Engineer: The target is a DUF2059 domain-containing protein from Alphaproteobacteria: MGSGLLKATVRLALASAALLVMTPVMAQTASPQDLTMGTNLSEADLQIMRADLRADKRKVTAETLDLTEAEAARFWPVYDRYIAELTVINNAKYALIKEYSEHFGSYNDAEATRFISRWLDVDVKADTLRKKYVPIVGKVLPGIKAASFFQIDRRLAMLINLGLSSQLPILQLQGAK

The starting design is a 78-residue minibinder: SKKLTQEQFDKFLEKSEKRLKKEGFTDENIEIILDAVRKIVEEIGLDTLTEDDEESLEILVAALKIIVIVIHGAKPNP

Co-folded model of the target and the binder:
């Protein structure tokens, strides 16, 4: 099951560390004013894009996790509840990303420490939520399929986070010439 | 499962570009997104991906759409 995806996910995690050290060239060397002139990002637009991402996650999960009809009927309501809770947790992540994009270049040591602490707290909450759902999913799926679901979900979360973080230069670079 | 070829990856990027244009992303933001996909795939190694992994690359594109809009500005709306 998904051996190519598993290998790619492990490689992506390692590549994520390398990408965080290597500055994404396009992130902070040009004025963002030219990219935003004449358009405004609304909260409604962001929520639509996030909903589209969740729909894509659901589709990939459905196509990857091999459930019987009976298993699917019991699983999907649990999945939808899990995603609703995860969405609330991730609201803080997107708020942190917006703050970072607006403040990059002017963080002092105390602000940098608080930022990374808040970011890591989101990651802890997301994994705590996943642990909470292990026995819940285990009640509606056999143990191997329940574990497989979390393997799939974690791979997708790592890939999503890699995509998001690829555009975030590390703070050490905020004064780079 | 078969490995994802360079030709299949190039076609994936071409399809993604067309879709992003139809969705209203600017040419600049499209290049940022596609360049990020190319760099990530280069780092993990194309030879580690299979045809089944193409669906996962769609998730990567979707995440990149969000981050690009959040930090580089909204796409033009029709």
């Amino acid at each position: 099951m998904g051996s190519g995806l598993l290998k790619a996910t492990v490689r992506l995690a390692l590549a994520s560390a390398a990408l965080l050290v290597m500055t994404p060239v396009m992130a902070q060397t040009a004025s963002p004013q030219d990219l935003t002139m004449g358009t405004n990002l609304s909260e409604a637009d962001l929520q639509i894009m996030r909903a589209d991402l969740r729909a894509d996650k659901r589709k990939v999960t459905a196509e990857t996790l091999d459930l019987t009809e009976a298993e699917a009927a019991r699983f999907w309501p649990v999945y939808d509840r899990y995603i609703a809770e995860l969405t609330v947790i991730n609201n803080a992540k997107y708020a942190l990303i917006k703050e970072y994009s607006e403040h990059f270049g002017s963080y002092n040591d105390a602000e940098a420490t608080r930022f990374i602490s808040r970011w890591l707290d989101v990651d802890v909450k997301a994994d705590t939520l996943r642990k909470k759902y292990v026995p819940i999913v285990g009640k509606v799926l056999p143990g191997i399929k329940a574990a497989s679901f979390f393997q799939i979900d974690r791979r997708l979360a790592m890939l999503i986070n890699l995509g998001l973080s690829s555009q975030l230069p590390i703070l050490q670079l905020q004064g780079a010439k | 499962s078969k490995k994802l070829t360079q030709e299949q990856f190039d076609k994936f990027l071409e399809k993604s570009e067309k879709r992003l244009k139809k969705e209203g992303f600017t040419d600049e933001n499209i290049e940022i997104i596609l360049d990020a996909v190319r760099k990530i795939v280069e780092e993990i190694g194309l030879d580690t991906l299979t045809e089944d992994d193409e669906e996962s690359l769609e998730i990567l594109v979707a995440a990149l759409k969000i981050i690009v809009i959040v930090i580089h500005g909204a796409k033009p709306n029709p």

Where do they meet?

Analyst: Mostly along binder helix 3, whose hydrophobic side chains lie against target Met49, Leu53, Ile97, Ile160, Gly163, Leu164 and Gln167. All structures are computed, and each effect comes from a model's assessment of the interface rather than from measurement.

Engineer: Call the best design so far the parent. What does the trial of binder mutation D53S show?

Analyst: Predicted binding is essentially unchanged. Asp53, in helix 3, hydrogen-bonds to the backbone of target Leu5. Serine keeps no steady contact, so that bond seems dispensable. The parent stays, since only improvements carry forward.

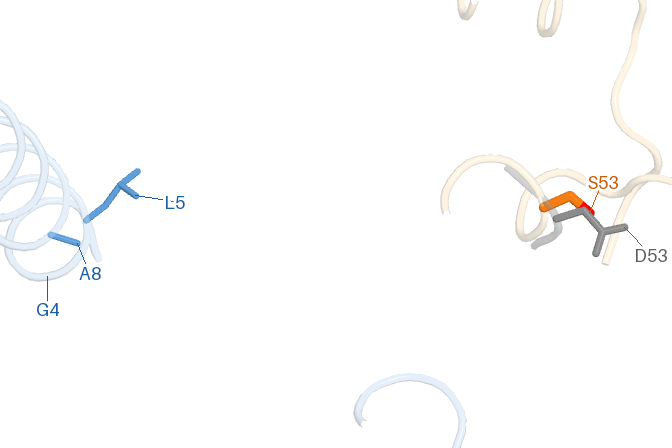
D53S near target Gly4, Leu5 and Ala8, with the old side chain gray, the new orange and target residues blue. These views use one predicted model apiece and draw its polar contacts as dashes; the text goes by what most predictions agree on, which may be fewer bonds.

Engineer: And A36M with D53E?

Analyst: Predicted binding is far weaker. Ala36, in helix 2, grazes target Ser166 and Gln167, while Asp53 bonds to target Leu5. Both replacements are longer, but the variant has no reliable pose to reveal which matters.

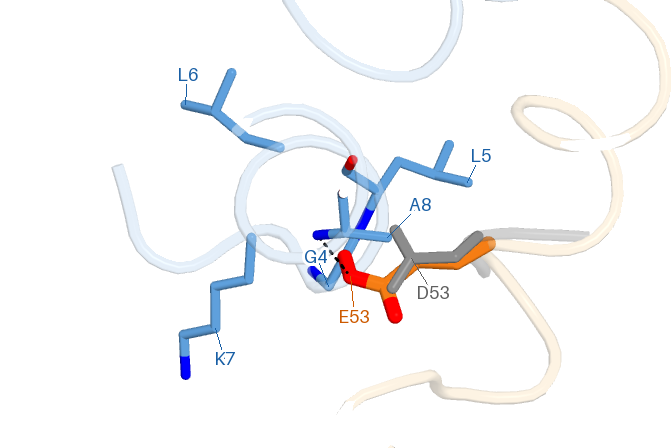
D53E beside target residues Gly4 through Ala8.

Engineer: What about L64V?

Analyst: The modelled interface improves, making this the parent. In helix 3, Leu64 rests against target Gly163 and Gln167; valine keeps only Gly163. The binder shifts, its Ala63 reaching target Gly163, while its Val68 meets target Gln167 and its His72 hydrogen-bonds to that glutamine. The shorter side chain plausibly lets the helix settle closer over the glycine.

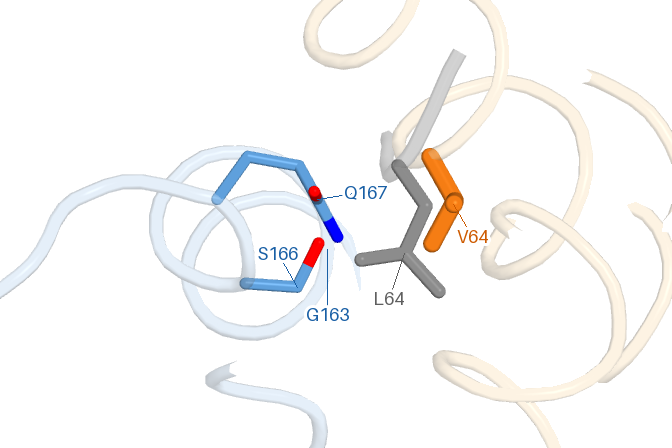
L64V with target Gly163, Ser166 and Gln167.

Engineer: How do T48Q and V70Q fare together?

Analyst: Predicted binding is greatly reduced, and the binder cannot be placed with confidence. Loop residue Thr48 only skims target Lys7, whereas Val70, in helix 3, sits against target Ile97 and Lys98. A polar amide may suit that patch poorly, though neither mutation is tested alone.

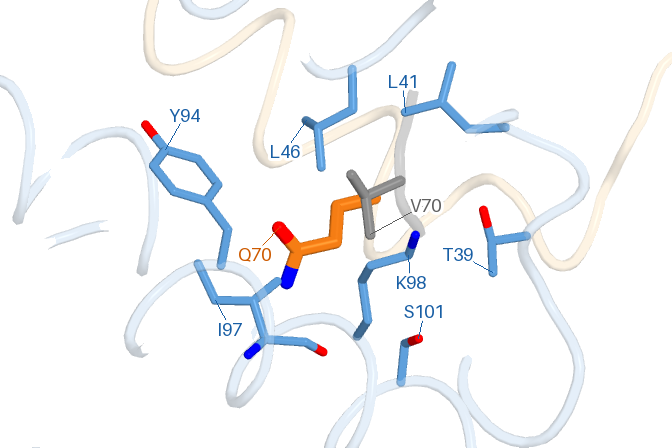
V70Q overlaid on the parent's pose, near target Tyr94, Ile97 and Lys98.

Engineer: What does E43D do?

Analyst: It leaves predicted binding about the same. Glu43, in helix 2, brushes target Ser3, and the shorter aspartate gives up that apparently unimportant touch.

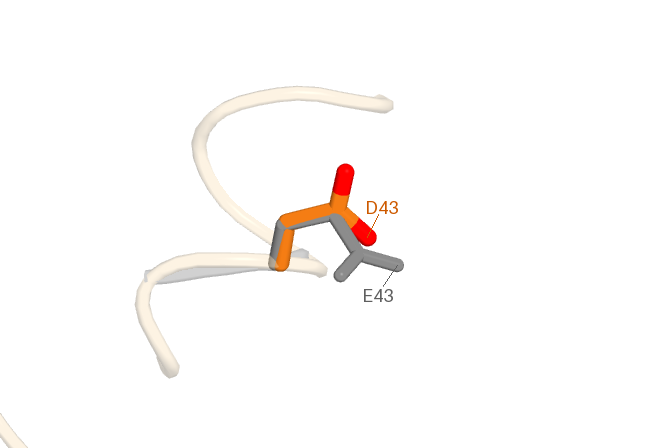
E43D with the parent overlaid on the new pose and no target residue close enough to draw.

Engineer: And S56M plus V70Y?

Analyst: The modelled interface deteriorates sharply. Ser56, in helix 3, lightly touches target Val60, Leu156 and Leu159, and Val70 meets target Ile97 and Lys98. Bulkier replacements could crowd either spot, but there is no dependable pose to confirm it.

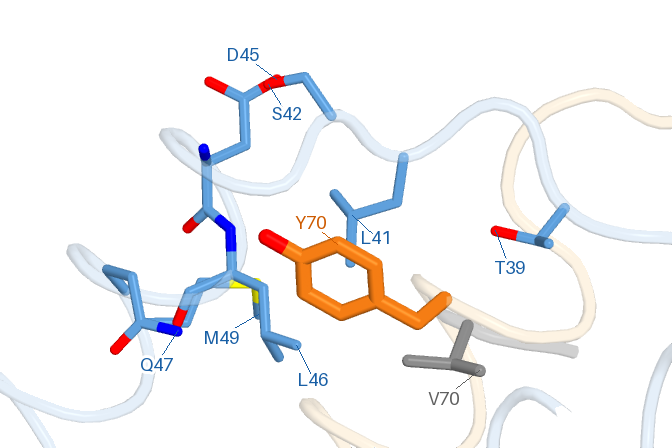
V70Y overlaid on the parent's pose, near target Leu41, Leu46 and Met49.

Engineer: What comes of A36G with V64L?

Analyst: Much weaker predicted binding. Gly36 loses alanine's faint contacts. Leu64 regains target Gln167, while binder Val68 and His72 lose their hold on it. This fits leucine propping the helix away, although glycine may also loosen helix 2.

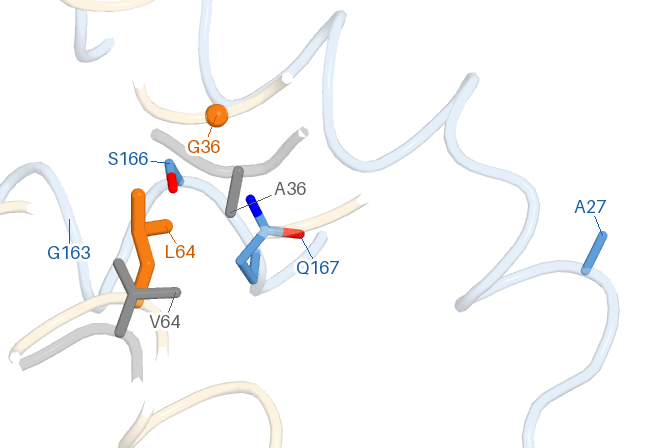
V64L and A36G with target Ala27, Gly163, Ser166 and Gln167.

Engineer: And V68N alone?

Analyst: Predicted binding is markedly reduced. Val68, in helix 3, presses against target Gln167. Asparagine hardly reaches it, and binder Ile71 loses that contact too. Although glutamine is polar, nonpolar packing seems to serve better here.

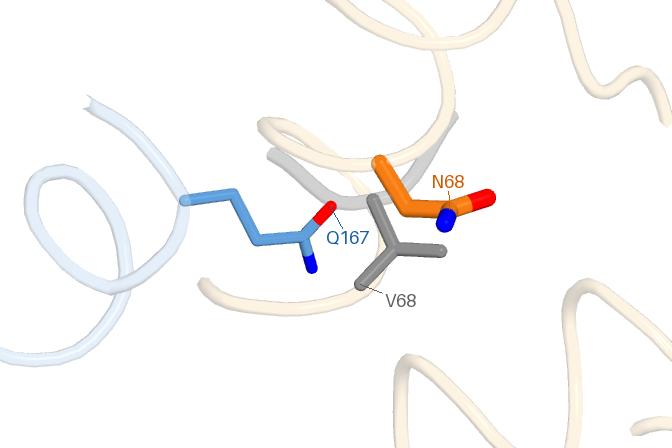
V68N beside target Gln167.

Engineer: What about D35G and E55D?

Analyst: The modelled interface holds roughly level. Binder position 35, in helix 2, has no lasting contact either way. In helix 3, Asp55 remains near target Glu63, as Glu55 is in the parent, so any repulsion probably persists.

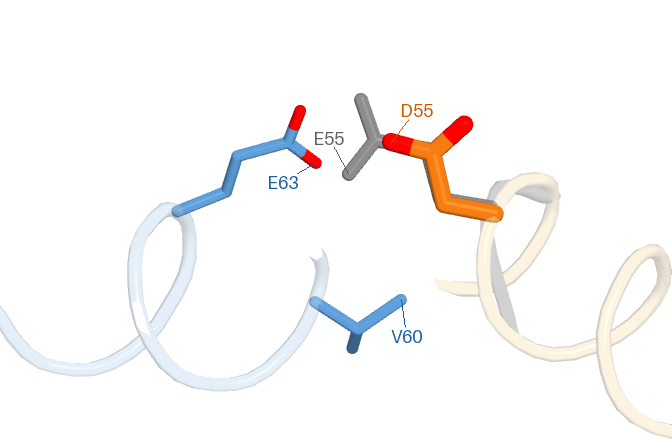
E55D near target Val60 and Glu63, with the parent overlaid on the new pose.

Engineer: How does E43F with I59T compare?

Analyst: Predicted binding is weaker. Phe43 finds no stable partner. Ile59, in helix 3, spans target Asp56, Lys57, Val60, Leu156 and Ile160, but the smaller, polar threonine retains only Leu156 and Ile160. That loss may contribute, despite binder Leu60 and Ala62 gaining contacts, though it is not isolated.

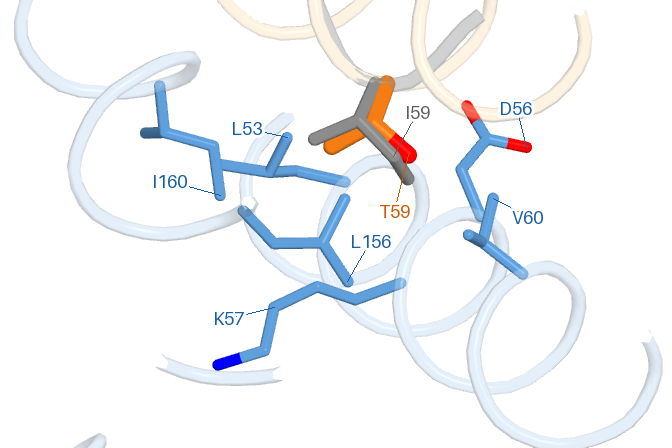
I59T among target Asp56, Lys57, Val60, Leu156 and Ile160, with the parent overlaid on the new pose.

Engineer: And I67V?

Analyst: The modelled interface deteriorates. Ile67, in helix 3, nestles among target Ile97, Leu164, Gln167 and Leu168. Valine, a carbon smaller, loses Ile97 and Leu168, suggesting that this largely hydrophobic pocket needs isoleucine's reach.

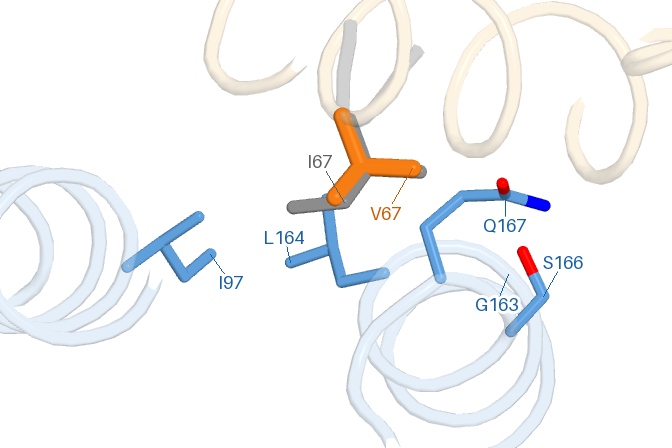
I67V near target Ile97, Leu164 and Gln167, with the parent overlaid on the new pose.

Engineer: What happens with E42Q and K75N?

Analyst: Predicted binding hardly moves. Binder position 42, in helix 2, has no steady contact before or after. Loop residue Lys75 forms a salt bridge with target Asp45, which asparagine merely grazes, so the bridge appears to add little.

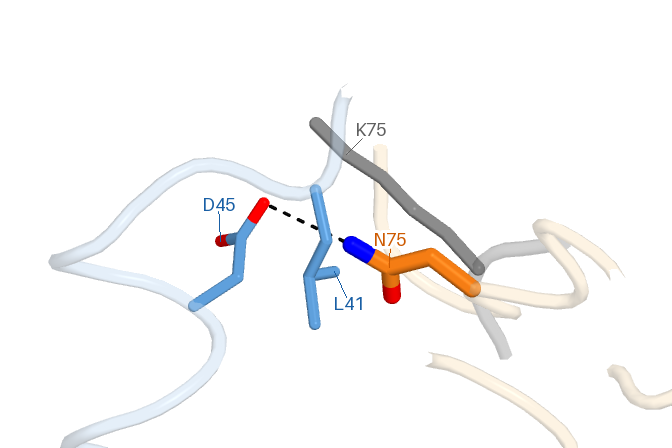
K75N with target Leu41 and Asp45.

Engineer: And D35N with K65P?

Analyst: Predicted binding is far weaker, and the binder adopts a different pose. Its position 35 still lacks a partner, and position 65 still skims target Met49, so these contacts don't explain it. Proline, lacking a backbone amide hydrogen, may distort helix 3.

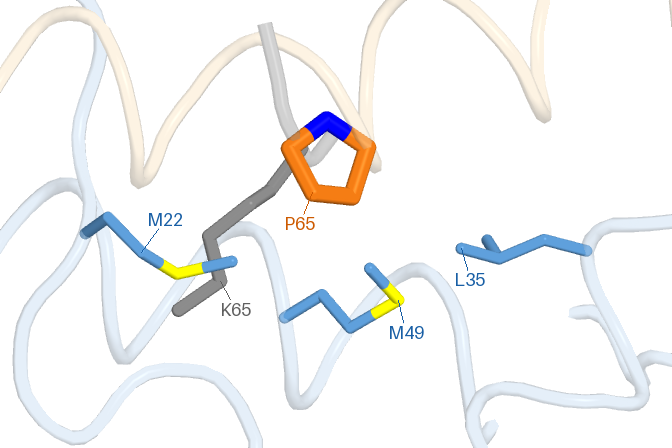
K65P near target Met22, Leu35 and Met49, with the parent overlaid on the new pose.

Engineer: What about V64T with V70I?

Analyst: Predicted binding is stronger, and both mutations enter the parent. Val64's packing against target Gly163 gives way to Thr64's light touch on target Gly163 and Ser166. Ile70 keeps target Ile97 but drops Lys98. Both replacements preserve valine's beta-branched shape, but the contacts don't explain the gain, and neither can be credited alone.

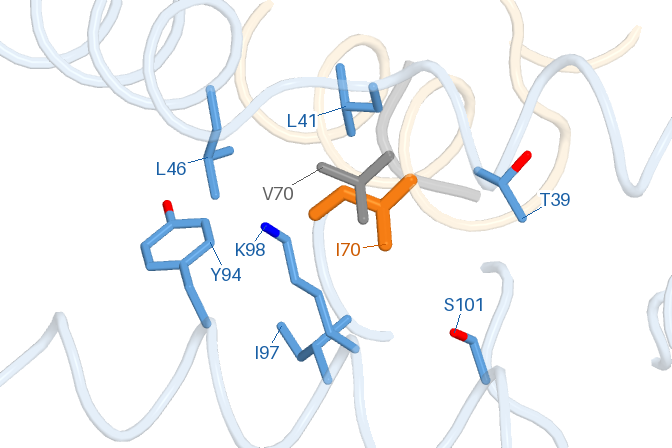
V70I among target Leu41, Tyr94, Ile97 and Lys98.

Engineer: How do K39R and P76N fare?

Analyst: The modelled interface deteriorates badly. Neither Lys39, in helix 2, nor loop residue Pro76 has a steady contact. Arg39 brushes target Leu19, Met22, Thr23 and Ser166, Asn76 stays free, and binder Lys65 and Ile66 gain packing. These contacts leave the decline unexplained.

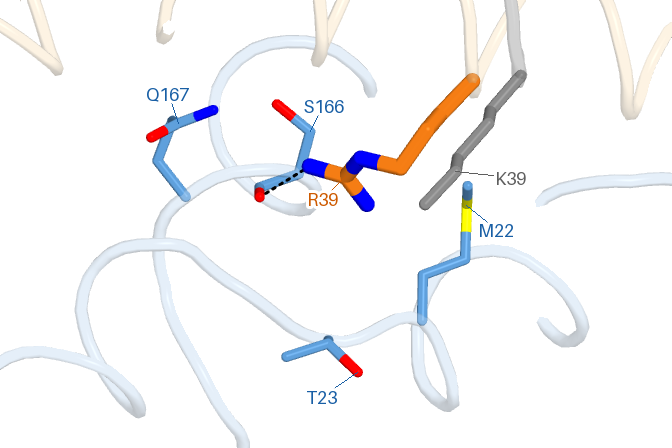
K39R with target Met22, Thr23, Ser166 and Gln167.

Engineer: And E43D on this parent?

Analyst: Again, predicted binding is practically unchanged. Neither acid engages the target steadily. Binder Lys65 and Ile66 pick up target Met49 and Arg50, respectively, without evident benefit.

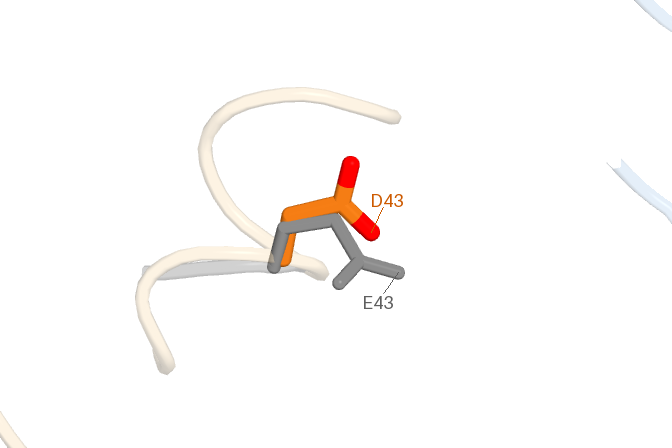
E43D with the parent superposed on the new pose and no target residue near enough to show.

Engineer: What about E55D with I59F?

Analyst: Predicted binding is greatly reduced. Asp55 stays near target Glu63. Relative to isoleucine, Phe59 adds target Leu53, Leu156 and Leu159 but loses Val60. Farther along, binder Ala63 loses target Gly163 and Leu164, and binder Ile66 also loses Leu164, although binder Ile67 and Ile70 gain contacts. Since E55D is tolerated alongside D35G, the ring is the likelier cause, perhaps by displacing the middle of the helix.

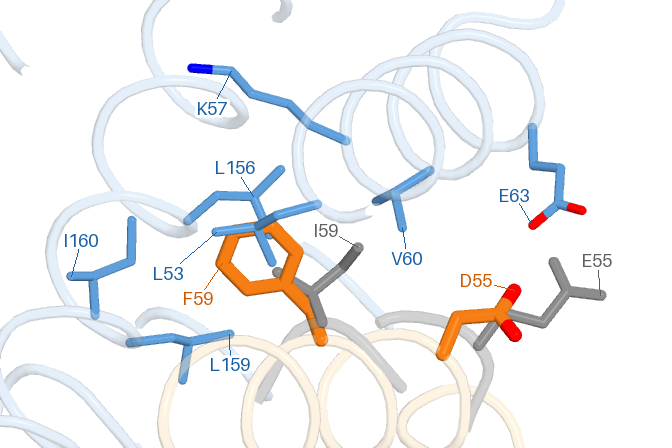
I59F and E55D with target Leu53, Val60, Glu63, Leu156 and Leu159.

Engineer: Which design is best overall?

Analyst: The one from the V64T and V70I trial: SKKLTQEQFDKFLEKSEKRLKKEGFTDENIEIILDAVRKIVEEIGLDTLTEDDEESLEILVAATKIIVIIIHGAKPNP

It differs from the start by L64T and V70I, with a confidently modelled interface and much stronger predicted binding.

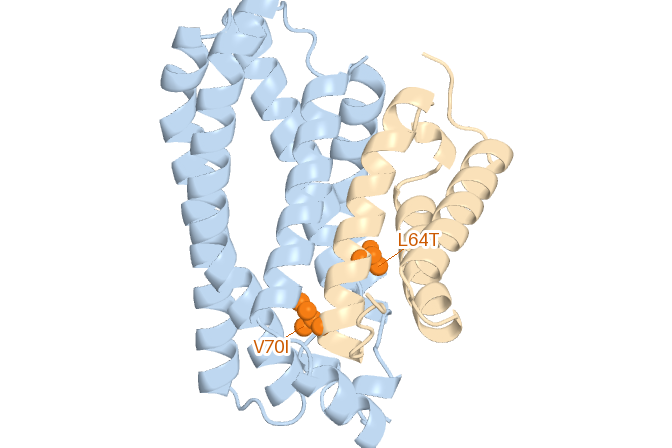
The final complex, target pale blue and binder pale orange, with L64T and V70I as orange spheres.

Engineer: So what does this target want from a binder?

Analyst: The predictions favor a closely seated hydrophobic helix. Binder Ile59 covers target Val60 and Ile160, binder Ile66 and Ile69 meet target Met49, and binder Ile67 bridges target Ile97 and Leu168. Near target Gly163, they favor small side chains: alanine at binder position 63, and valine at 64, or threonine when paired with Ile70. Binder Val68, Ile71 and His72 surround target Gln167, while valine or isoleucine at binder position 70 suits target Ile97.

They disfavor shortening binder Ile67 or putting asparagine at 68. Less certainly, because the evidence comes from paired mutations, they argue against threonine or phenylalanine at 59, glutamine or tyrosine at 70, replacing Ala36 with glycine or methionine, K39R with P76N, and proline within helix 3.